The starting design was a 69-residue helical minibinder that had no reliably defined position on its target, a glucose-subfamily PTS system IIA component from Erysipelotrichales. All structures and effects reported here came from prediction, not measurement.

Target sequence: MPERVNIMFVKLRKKKQMHMNAVVSGEQLPAENIKDEIFAQQLLGKTFAIKPQDDMITAPVSGTLEVLYPTGHAFAIRMENGAGVLVHIGIDTVSLKGKGFQIFCKQGDKVKQDQPIVRCNVENLVAEGYDMTVMMIVTQLPADAKDVSFISKRNISQGDAVGTFV

Starting binder sequence: DEEFRRMIERMADKELGDLILDLAKEIVNEDKYSPEEHERLIRLAVIARKEMKARKASGDVRTKSRAAQ

Predicted structure:
């Protein structure tokens, strides 16, 4: 009996982790309005975009931080169910070469949903002329899902559930 | 890009999914590549995603790679 109960609790935990949380507080931007055609056309995967109103960027899902660029402008998490989620912070922000970014993790780390990953000086970088739109991109679906469903909501709070695999 | 299409046709779904993620990772590593190389990476990612979408639409599940043939 304990083994069946333990298996049930593991399955319940995995089901709870199938939602994706907002990585930053801000205003949702429809993907087609992103000012970069690669992201606007969702060429890398279905995309949830936020115009940020805060500096801290958190993990949208729990998993392994398979990619964390030393510039801090992008990172990717592999979920235990095989899904891949990429977070790209701003447009052309790789050109900053890490200026205005502070990194709290390292590539290969296991991270929990809502864990701080990168802090960026959003207000200062916007004042310098950067578009700081934050994009959460589902680059790979888990084997048992056919799509991603994102909410439509004007104001987003960091940690809000914004997406599910369907 | 015909060689790439033939290569990914032989891939299992897991391998193709891993490749799609790897291409996305390289595409956002924007300083690493010339503009021409960057455009090629995007084309490859689009081709790979179209193949995966086609498999899901037709119910064609490929659990084994044919690259060993």
């Amino acid at each position: 009996m304990p083994e069946r109960v333990n298996i049930m609790f593991v399955k319940l935990r995995k089901k709870k982790q199938m939602h994706m949380n907002a990585v930053v507080s801000g205003e949702q931007l429809p993907a087609e309005n992103i000012k970069d055609e690669i992201f606007a056309q969702q060429l890398l995967g279905k995309t949830f975009a936020i115009k940020p109103q805060d500096d801290m960027i958190t993990a949208p899902v729990s998993g392994t931080l398979e990619v964390l660029y030393p510039t801090g402008h992008a990172f990717a998490i592999r979920m235990e169910n095989g899904a891949g989620v990429l977070v790209h912070i701003g447009i052309d922000t790789v050109s900053l070469k890490g200026k205005g970014f502070q990194i709290f993790c390292k590539q290969g780390d296991k991270v929990k949903q809502d864990q701080p990953i990168v802090r960026c000086n959003v207000e200062n970088l916007v004042a310098e002329g950067y578009d700081m739109t934050v994009m959460m991109i589902v680059t790979q679906l888990p084997a048992d899902a056919k799509d991603v469903s994102f909410i439509s909501k004007r104001n987003i709070s960091q940690g809000d559930a914004v997406g599910t695999f369907v | 890009d015909e060689e790439f299409r033939r290569m990914i046709e032989r891939m299992a779904d897991k391998e193709l999914g891993d490749l799609i993620l790897d291409l996305a990772k390289e595409i956002v590593n924007e300083d690493k590549y010339s503009p021409e190389e960057h455009e090629r990476l995007i084309r490859l990612a689009v081709i790979a995603r179209k193949e995966m979408k086609a498999r899901k639409a037709s119910g064609d599940v490929r659990t084994k790679s044919r690259a060993a043939q």

In round 1, the binder's interface after replacing N with K at loop position 29 was predicted to be less stable. Neither version had a dependable pose, so no contact explained the decline. The starting sequence remained the working design.

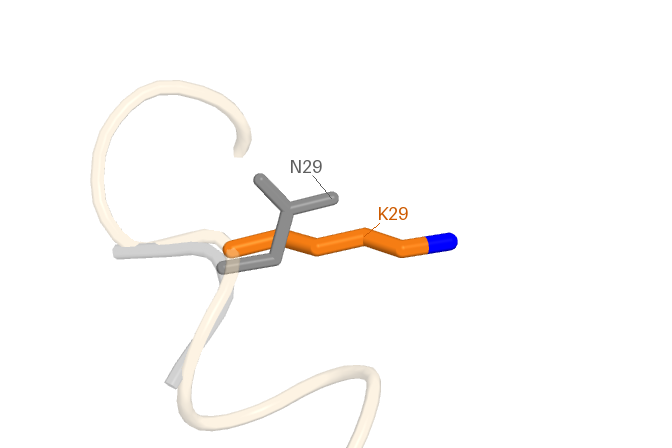
N to K at position 29, with the old binder overlaid on the new pose, the old side chain gray and the new orange; target residues, blue in these close-ups, are too distant to appear. In every panel, a dashed line is a polar contact in that particular model; some don't hold up in repeat predictions, and the text doesn't count them.

The round 2 variant, with E to R at position 26, N to E at 29 and R to G at 49, was expected to bind worse. These replacements, in helix 2, the following loop and helix 3, left the placement unresolved and were dropped.

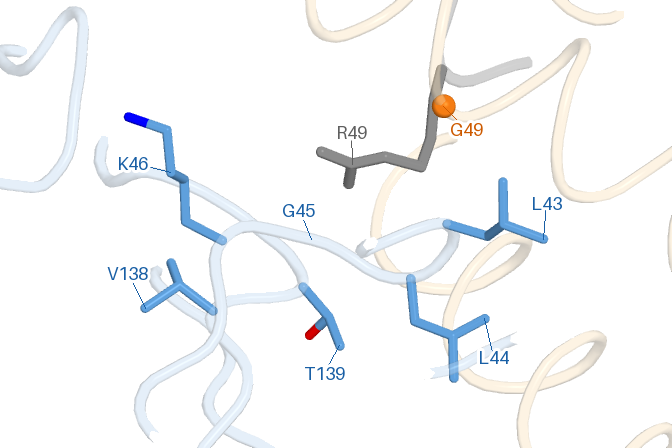
R to G at position 49, with target L43, L44, K46 and T139.

In round 3, D to N at position 18 and I to V at 27, both in helix 2, improved predicted binding. A defined pose emerged, with N18 hydrogen-bonded to target R78 and V27 resting against target L44. The amide suited a polar partner and the valine a nonpolar one, but the contacts did not reveal why the similar original residues had fared worse, or which replacement mattered. Both entered the working design.

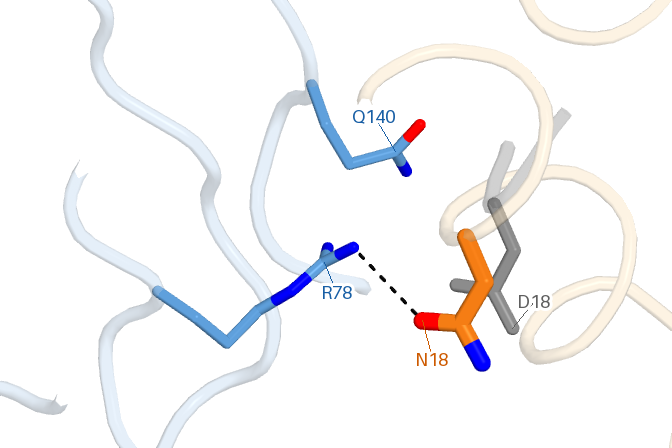
D to N at position 18, with target R78 and Q140.

Compared with this design, the round 4 binder, carrying D to I at position 31 and K to W at 56, showed a large loss of predicted affinity. Loop residue D31 had lain against target V94, while K56 in helix 3 had packed against target L141 and hydrogen-bonded to the target backbone at P142. Tryptophan may have been too bulky there, though either replacement could have cost the binder its defined pose. Both were discarded.

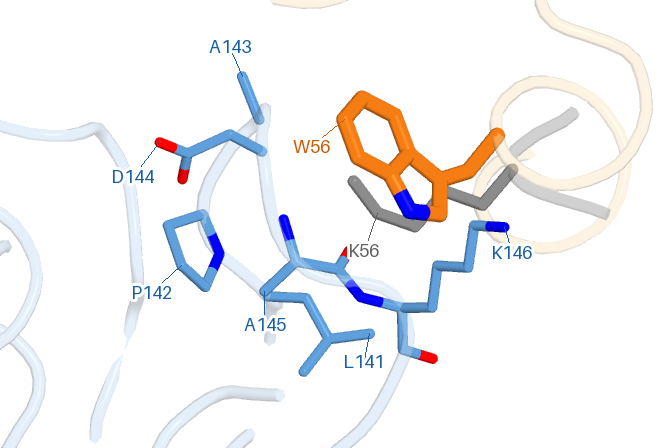
K to W at position 56, with target residues L141 to K146.

Round 5 tested A to P at position 24 and V to Y at 46, and modelled binding worsened sharply. A24 had grazed target L44, L86 and T139, and V46 in helix 3 had met target L43. Proline could have distorted helix 2, and tyrosine could have crowded a contact suited to valine. The placement became uncertain, and neither was kept.

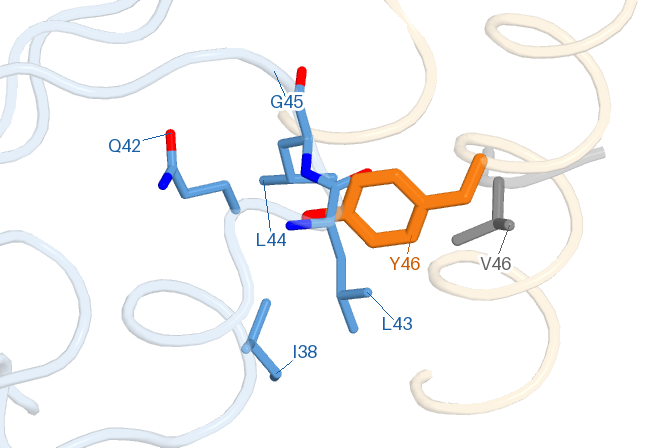
V to Y at position 46, overlaid on the earlier pose, with target I38, Q42, L43 and L44.

In round 6, the interface after G to V at position 17, I to T at 20 and A to I at 24 was predicted to be far less stable. The G17 backbone had hydrogen-bonded to target R78, I20 had brushed target T139 and Q140, and A24 had lain near target L44. Branched side chains at 17 and 24 may have held helix 2 away from the surface. The set gave no reliable pose and was rejected.

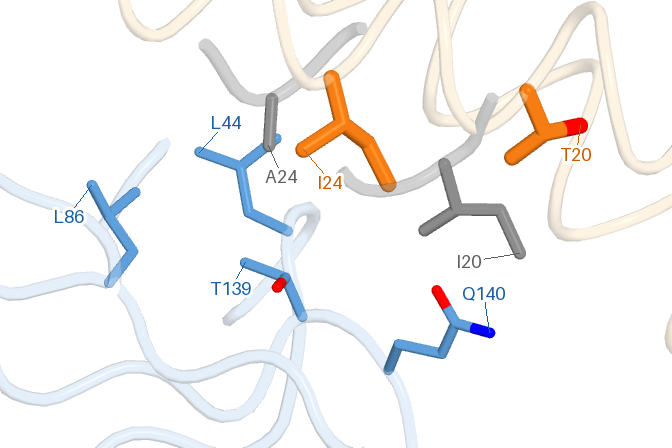
A to I at position 24 and I to T at 20, with target L44, L86, T139 and Q140.

The round 7 variant, with G to A at position 17, V to E at 46 and M to E at 52, was expected to bind much worse. M52 in helix 3 had only skimmed target Q140. A charge at 46 seemed a poor partner for target L43, and even a methyl group at 17 might have disturbed the backbone bond to target R78. The pose was lost for reasons that could not be separated, and all three were dropped.

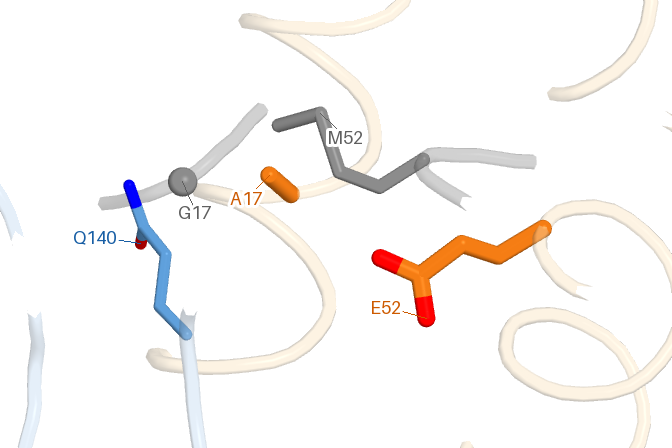
G to A at position 17 and M to E at 52, with target Q140.

In round 8, K to I at position 56 greatly weakened predicted binding and left no dependable pose. Isoleucine kept nonpolar surface to offer target L141, but lacked lysine's reach and its amino group for bonding to the target backbone at P142. Nonpolar packing alone was apparently insufficient, and K56 stayed.

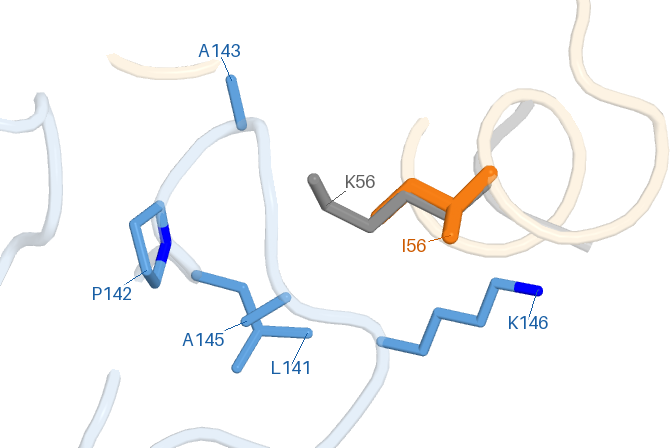
K to I at position 56, overlaid on the earlier pose, with target L141, P142, A143 and A145.

Relative to the working design, the round 9 binder, with N to Y at position 29, H to F at 38 and K to R at 56, lost much of its predicted affinity. N29 had rested on target Y69, and binder H38 in helix 3 had lightly touched target I38. Arginine preserved the charge at 56, but its broader tip may have fitted poorly, or the new aromatic rings may have interfered. The variant had no settled position and was discarded.

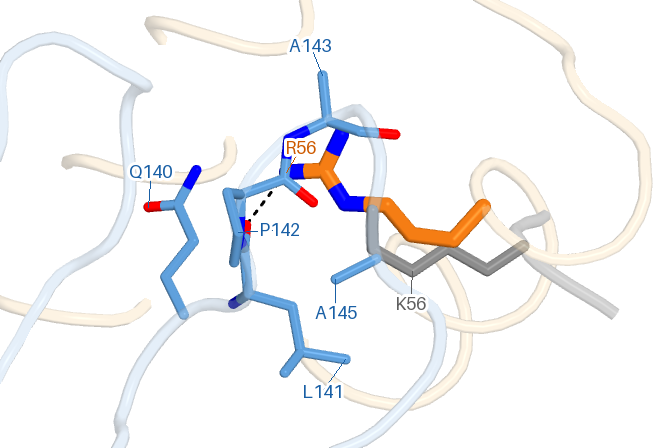
K to R at position 56, with target Q140, L141, P142 and A143.

Round 10 examined V to L at position 28, and computed binding deteriorated markedly. V28 in helix 2 had packed against target F39 and H88 while its backbone hydrogen-bonded to target H73. The pose did not survive one added carbon and a shifted branch point, which suggested a closely fitted site. Valine was retained.

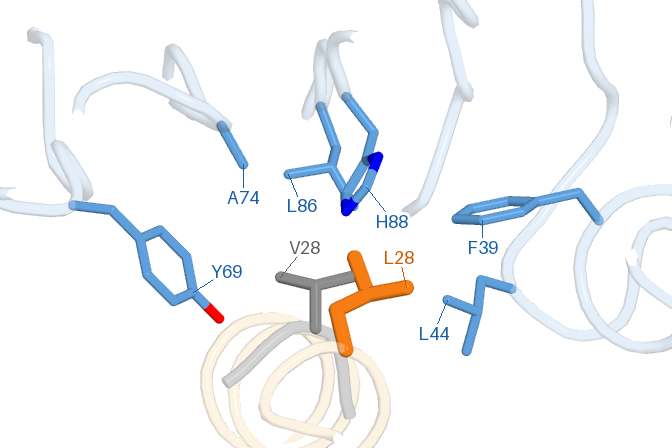
V to L at position 28, with target F39, A74, L86 and H88.

In round 11, the interface after I to V at position 42 and A to I at 45 was predicted to be about as stable as before. In helix 3, V42 kept the contacts with target I38 and L43, and I45 pressed against target L44, which alanine had only grazed. Binder E30 gained a hydrogen bond to target H73, but V28 lost contact with target F39. These shifts may have offset each other, and the pair was not adopted.

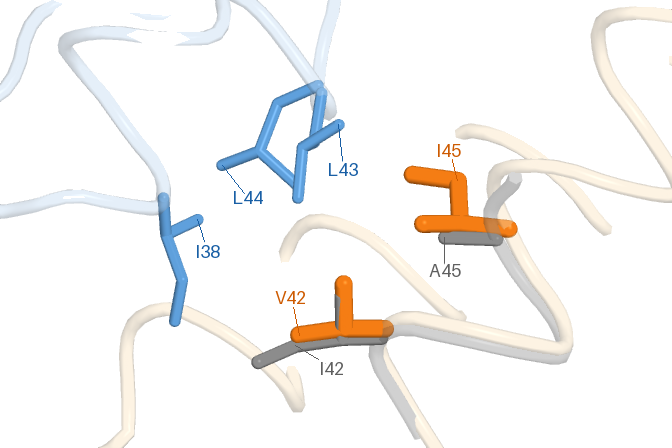
I to V at position 42 and A to I at 45, with target I38, L43 and L44.

The round 12 variant, with V to W at position 27 and R to M at 49, was expected to bind far worse. Both original residues had packed against target L44, and R49 had also hydrogen-bonded to the target backbone at L44 and T139. Methionine could not supply those bonds, and tryptophan may have overfilled valine's space. No reliable pose remained, and both were rejected.

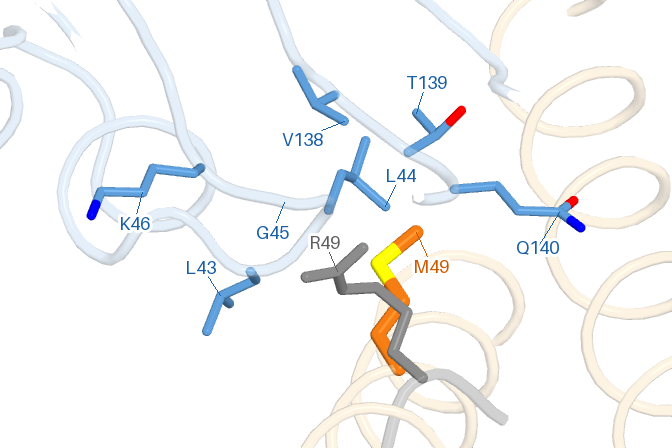
R to M at position 49, with target L43, L44, G45 and T139.

In round 13, K to R at position 25, V to S at 28 and N to H at 29 together severely weakened predicted binding. K25 in helix 2 had lain against target V67 and Y69, with a backbone hydrogen bond to the latter, which N29 also touched. Small, polar serine plausibly failed to replace valine against target F39, although its effect was not isolated. The placement became uncertain, and the set was dropped.

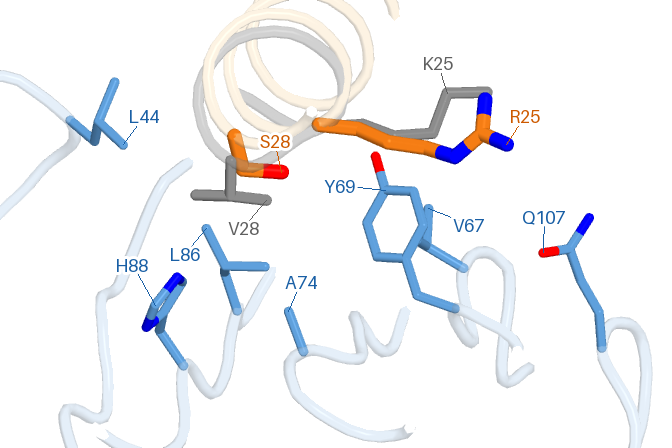
V to S at position 28 and K to R at 25, overlaid on the earlier pose, with target V67, Y69, L86 and H88.

Against the working design, the round 14 binder, carrying V to A at position 28, showed a steep fall in predicted affinity and no defined pose. Alanine probably left the space beside target F39 and H88 underfilled. Together with the leucine result, this pointed to a need for valine's size and shape, and V28 stayed.

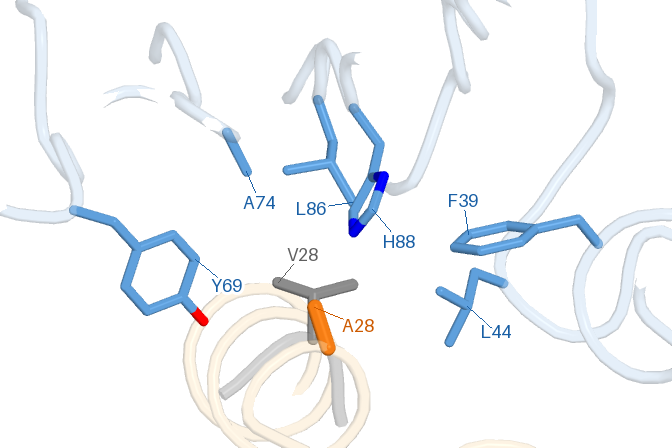
V to A at position 28, with target F39, A74, L86 and H88.

Round 15 tested R to E at position 49, and modelled binding worsened greatly. Glutamate could not donate arginine's hydrogen bonds to the target backbone at L44 and T139, and probably faced the carbonyl oxygens unfavorably. The pose was lost, as it had been in the variant containing methionine, another non-donor. R49 was retained.

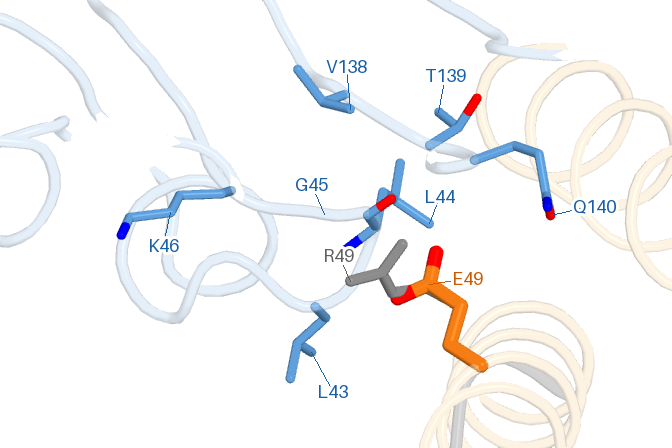
R to E at position 49, overlaid on the earlier pose, with target L44, G45, K46 and T139.

In round 16, the interface after G to P at position 17, L to G at 21 and E to K at 26 was predicted to be much less stable. G17 and L21 had both engaged target R78, whereas E26 had only brushed target Y69. Proline and the new glycine could each have destabilized helix 2, and glycine also removed leucine's packing surface. The variant lacked a dependable pose and was discarded.

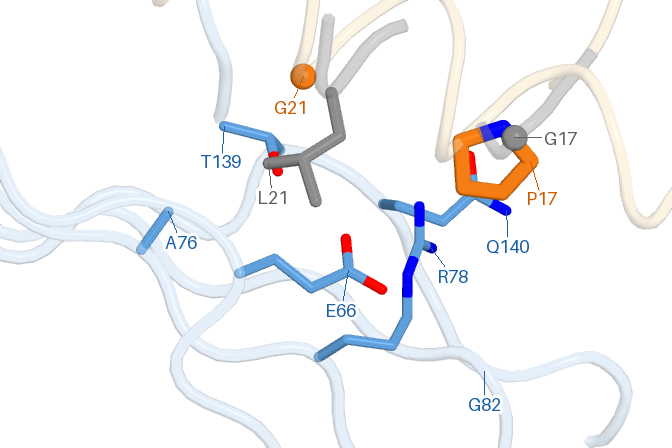
L to G at position 21 and G to P at 17, overlaid on the earlier pose, with target E66, A76 and R78.

The round 17 variant, with L to F at position 21, was expected to bind far better. Leucine had packed only against target R78, whereas phenylalanine also reached target E66, A76 and G84. Its flat ring apparently covered strand surface left open by those small alanine and glycine residues. Binder E30 and K56 gained hydrogen bonds to target H73 and the A143 backbone, respectively. K25 exchanged packing on target Y69 for A76, and R49 lost its bond to the target L44 backbone. F21 joined the working design.

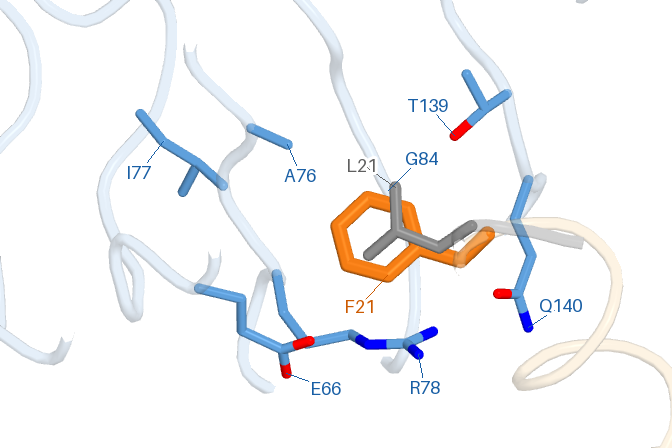
L to F at position 21, with target E66, A76, I77, R78 and G84.

In round 18, K to A at position 25, D to G at 31 and I to V at 42 improved predicted binding. A25 gave up a salt bridge with target E66 and packing on target A76, but kept the target V67 contact and the backbone bond to target Y69. G31 only grazed target V94, where aspartate had packed, and V42 still met target I38. Smaller side chains may have let the binder settle more comfortably, but the contacts did not explain the gain or single out a replacement. All three were kept.

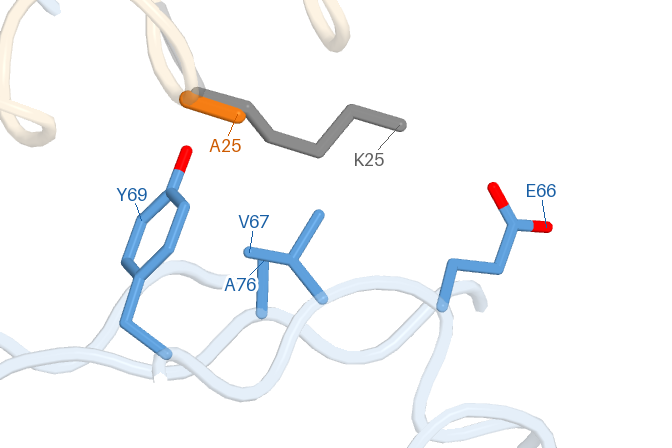
K to A at position 25, with target E66, V67, Y69 and A76.

This was the best design overall, with a confidently modelled interface and far better predicted binding than the start. It differed from the start by N18, F21, A25, V27, G31 and V42.

Final binder sequence: DEEFRRMIERMADKELGNLIFDLAAEVVNEGKYSPEEHERLVRLAVIARKEMKARKASGDVRTKSRAAQ

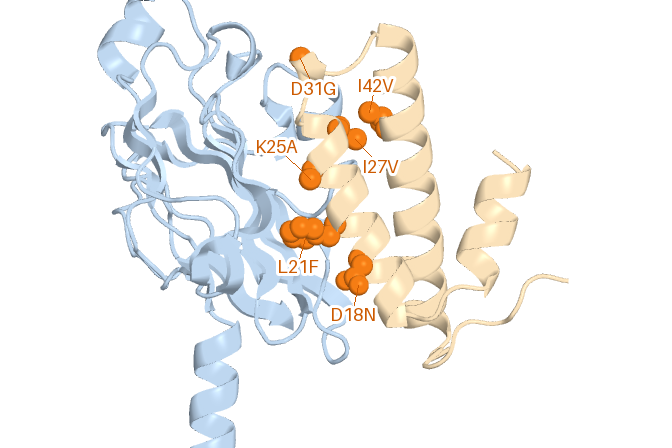
The final complex, with the target pale blue, the binder pale orange and side chains differing from the start as orange spheres.

The predictions favored a binder that laid closely fitted nonpolar side chains on this target and flanked them with hydrogen bonds. Single replacements gave the firmest evidence, supporting an aromatic ring at binder position 21 over target E66, A76, I77, R78 and G84, and valine at 28 among target F39, A74, L86 and H88. They also supported long, positively charged donors facing the target backbone: R49 at target L44, and K56 at target P142 and, in the final model, A145.

Less directly, the models favored small or medium nonpolar residues at binder positions 24, 25, 27, 42 and 46, facing target L44, V67, I38 and L43. Binder N18 bonded to target R78, and binder E30 to target H73 and H88. The predictions argued against resizing V28, reversing the charge at 49 or making position 56 nonpolar. Replacing G17, putting proline in helix 2 and adding bulk at 24, 27 or 46 also appeared unfavorable, though these were tested only in combinations.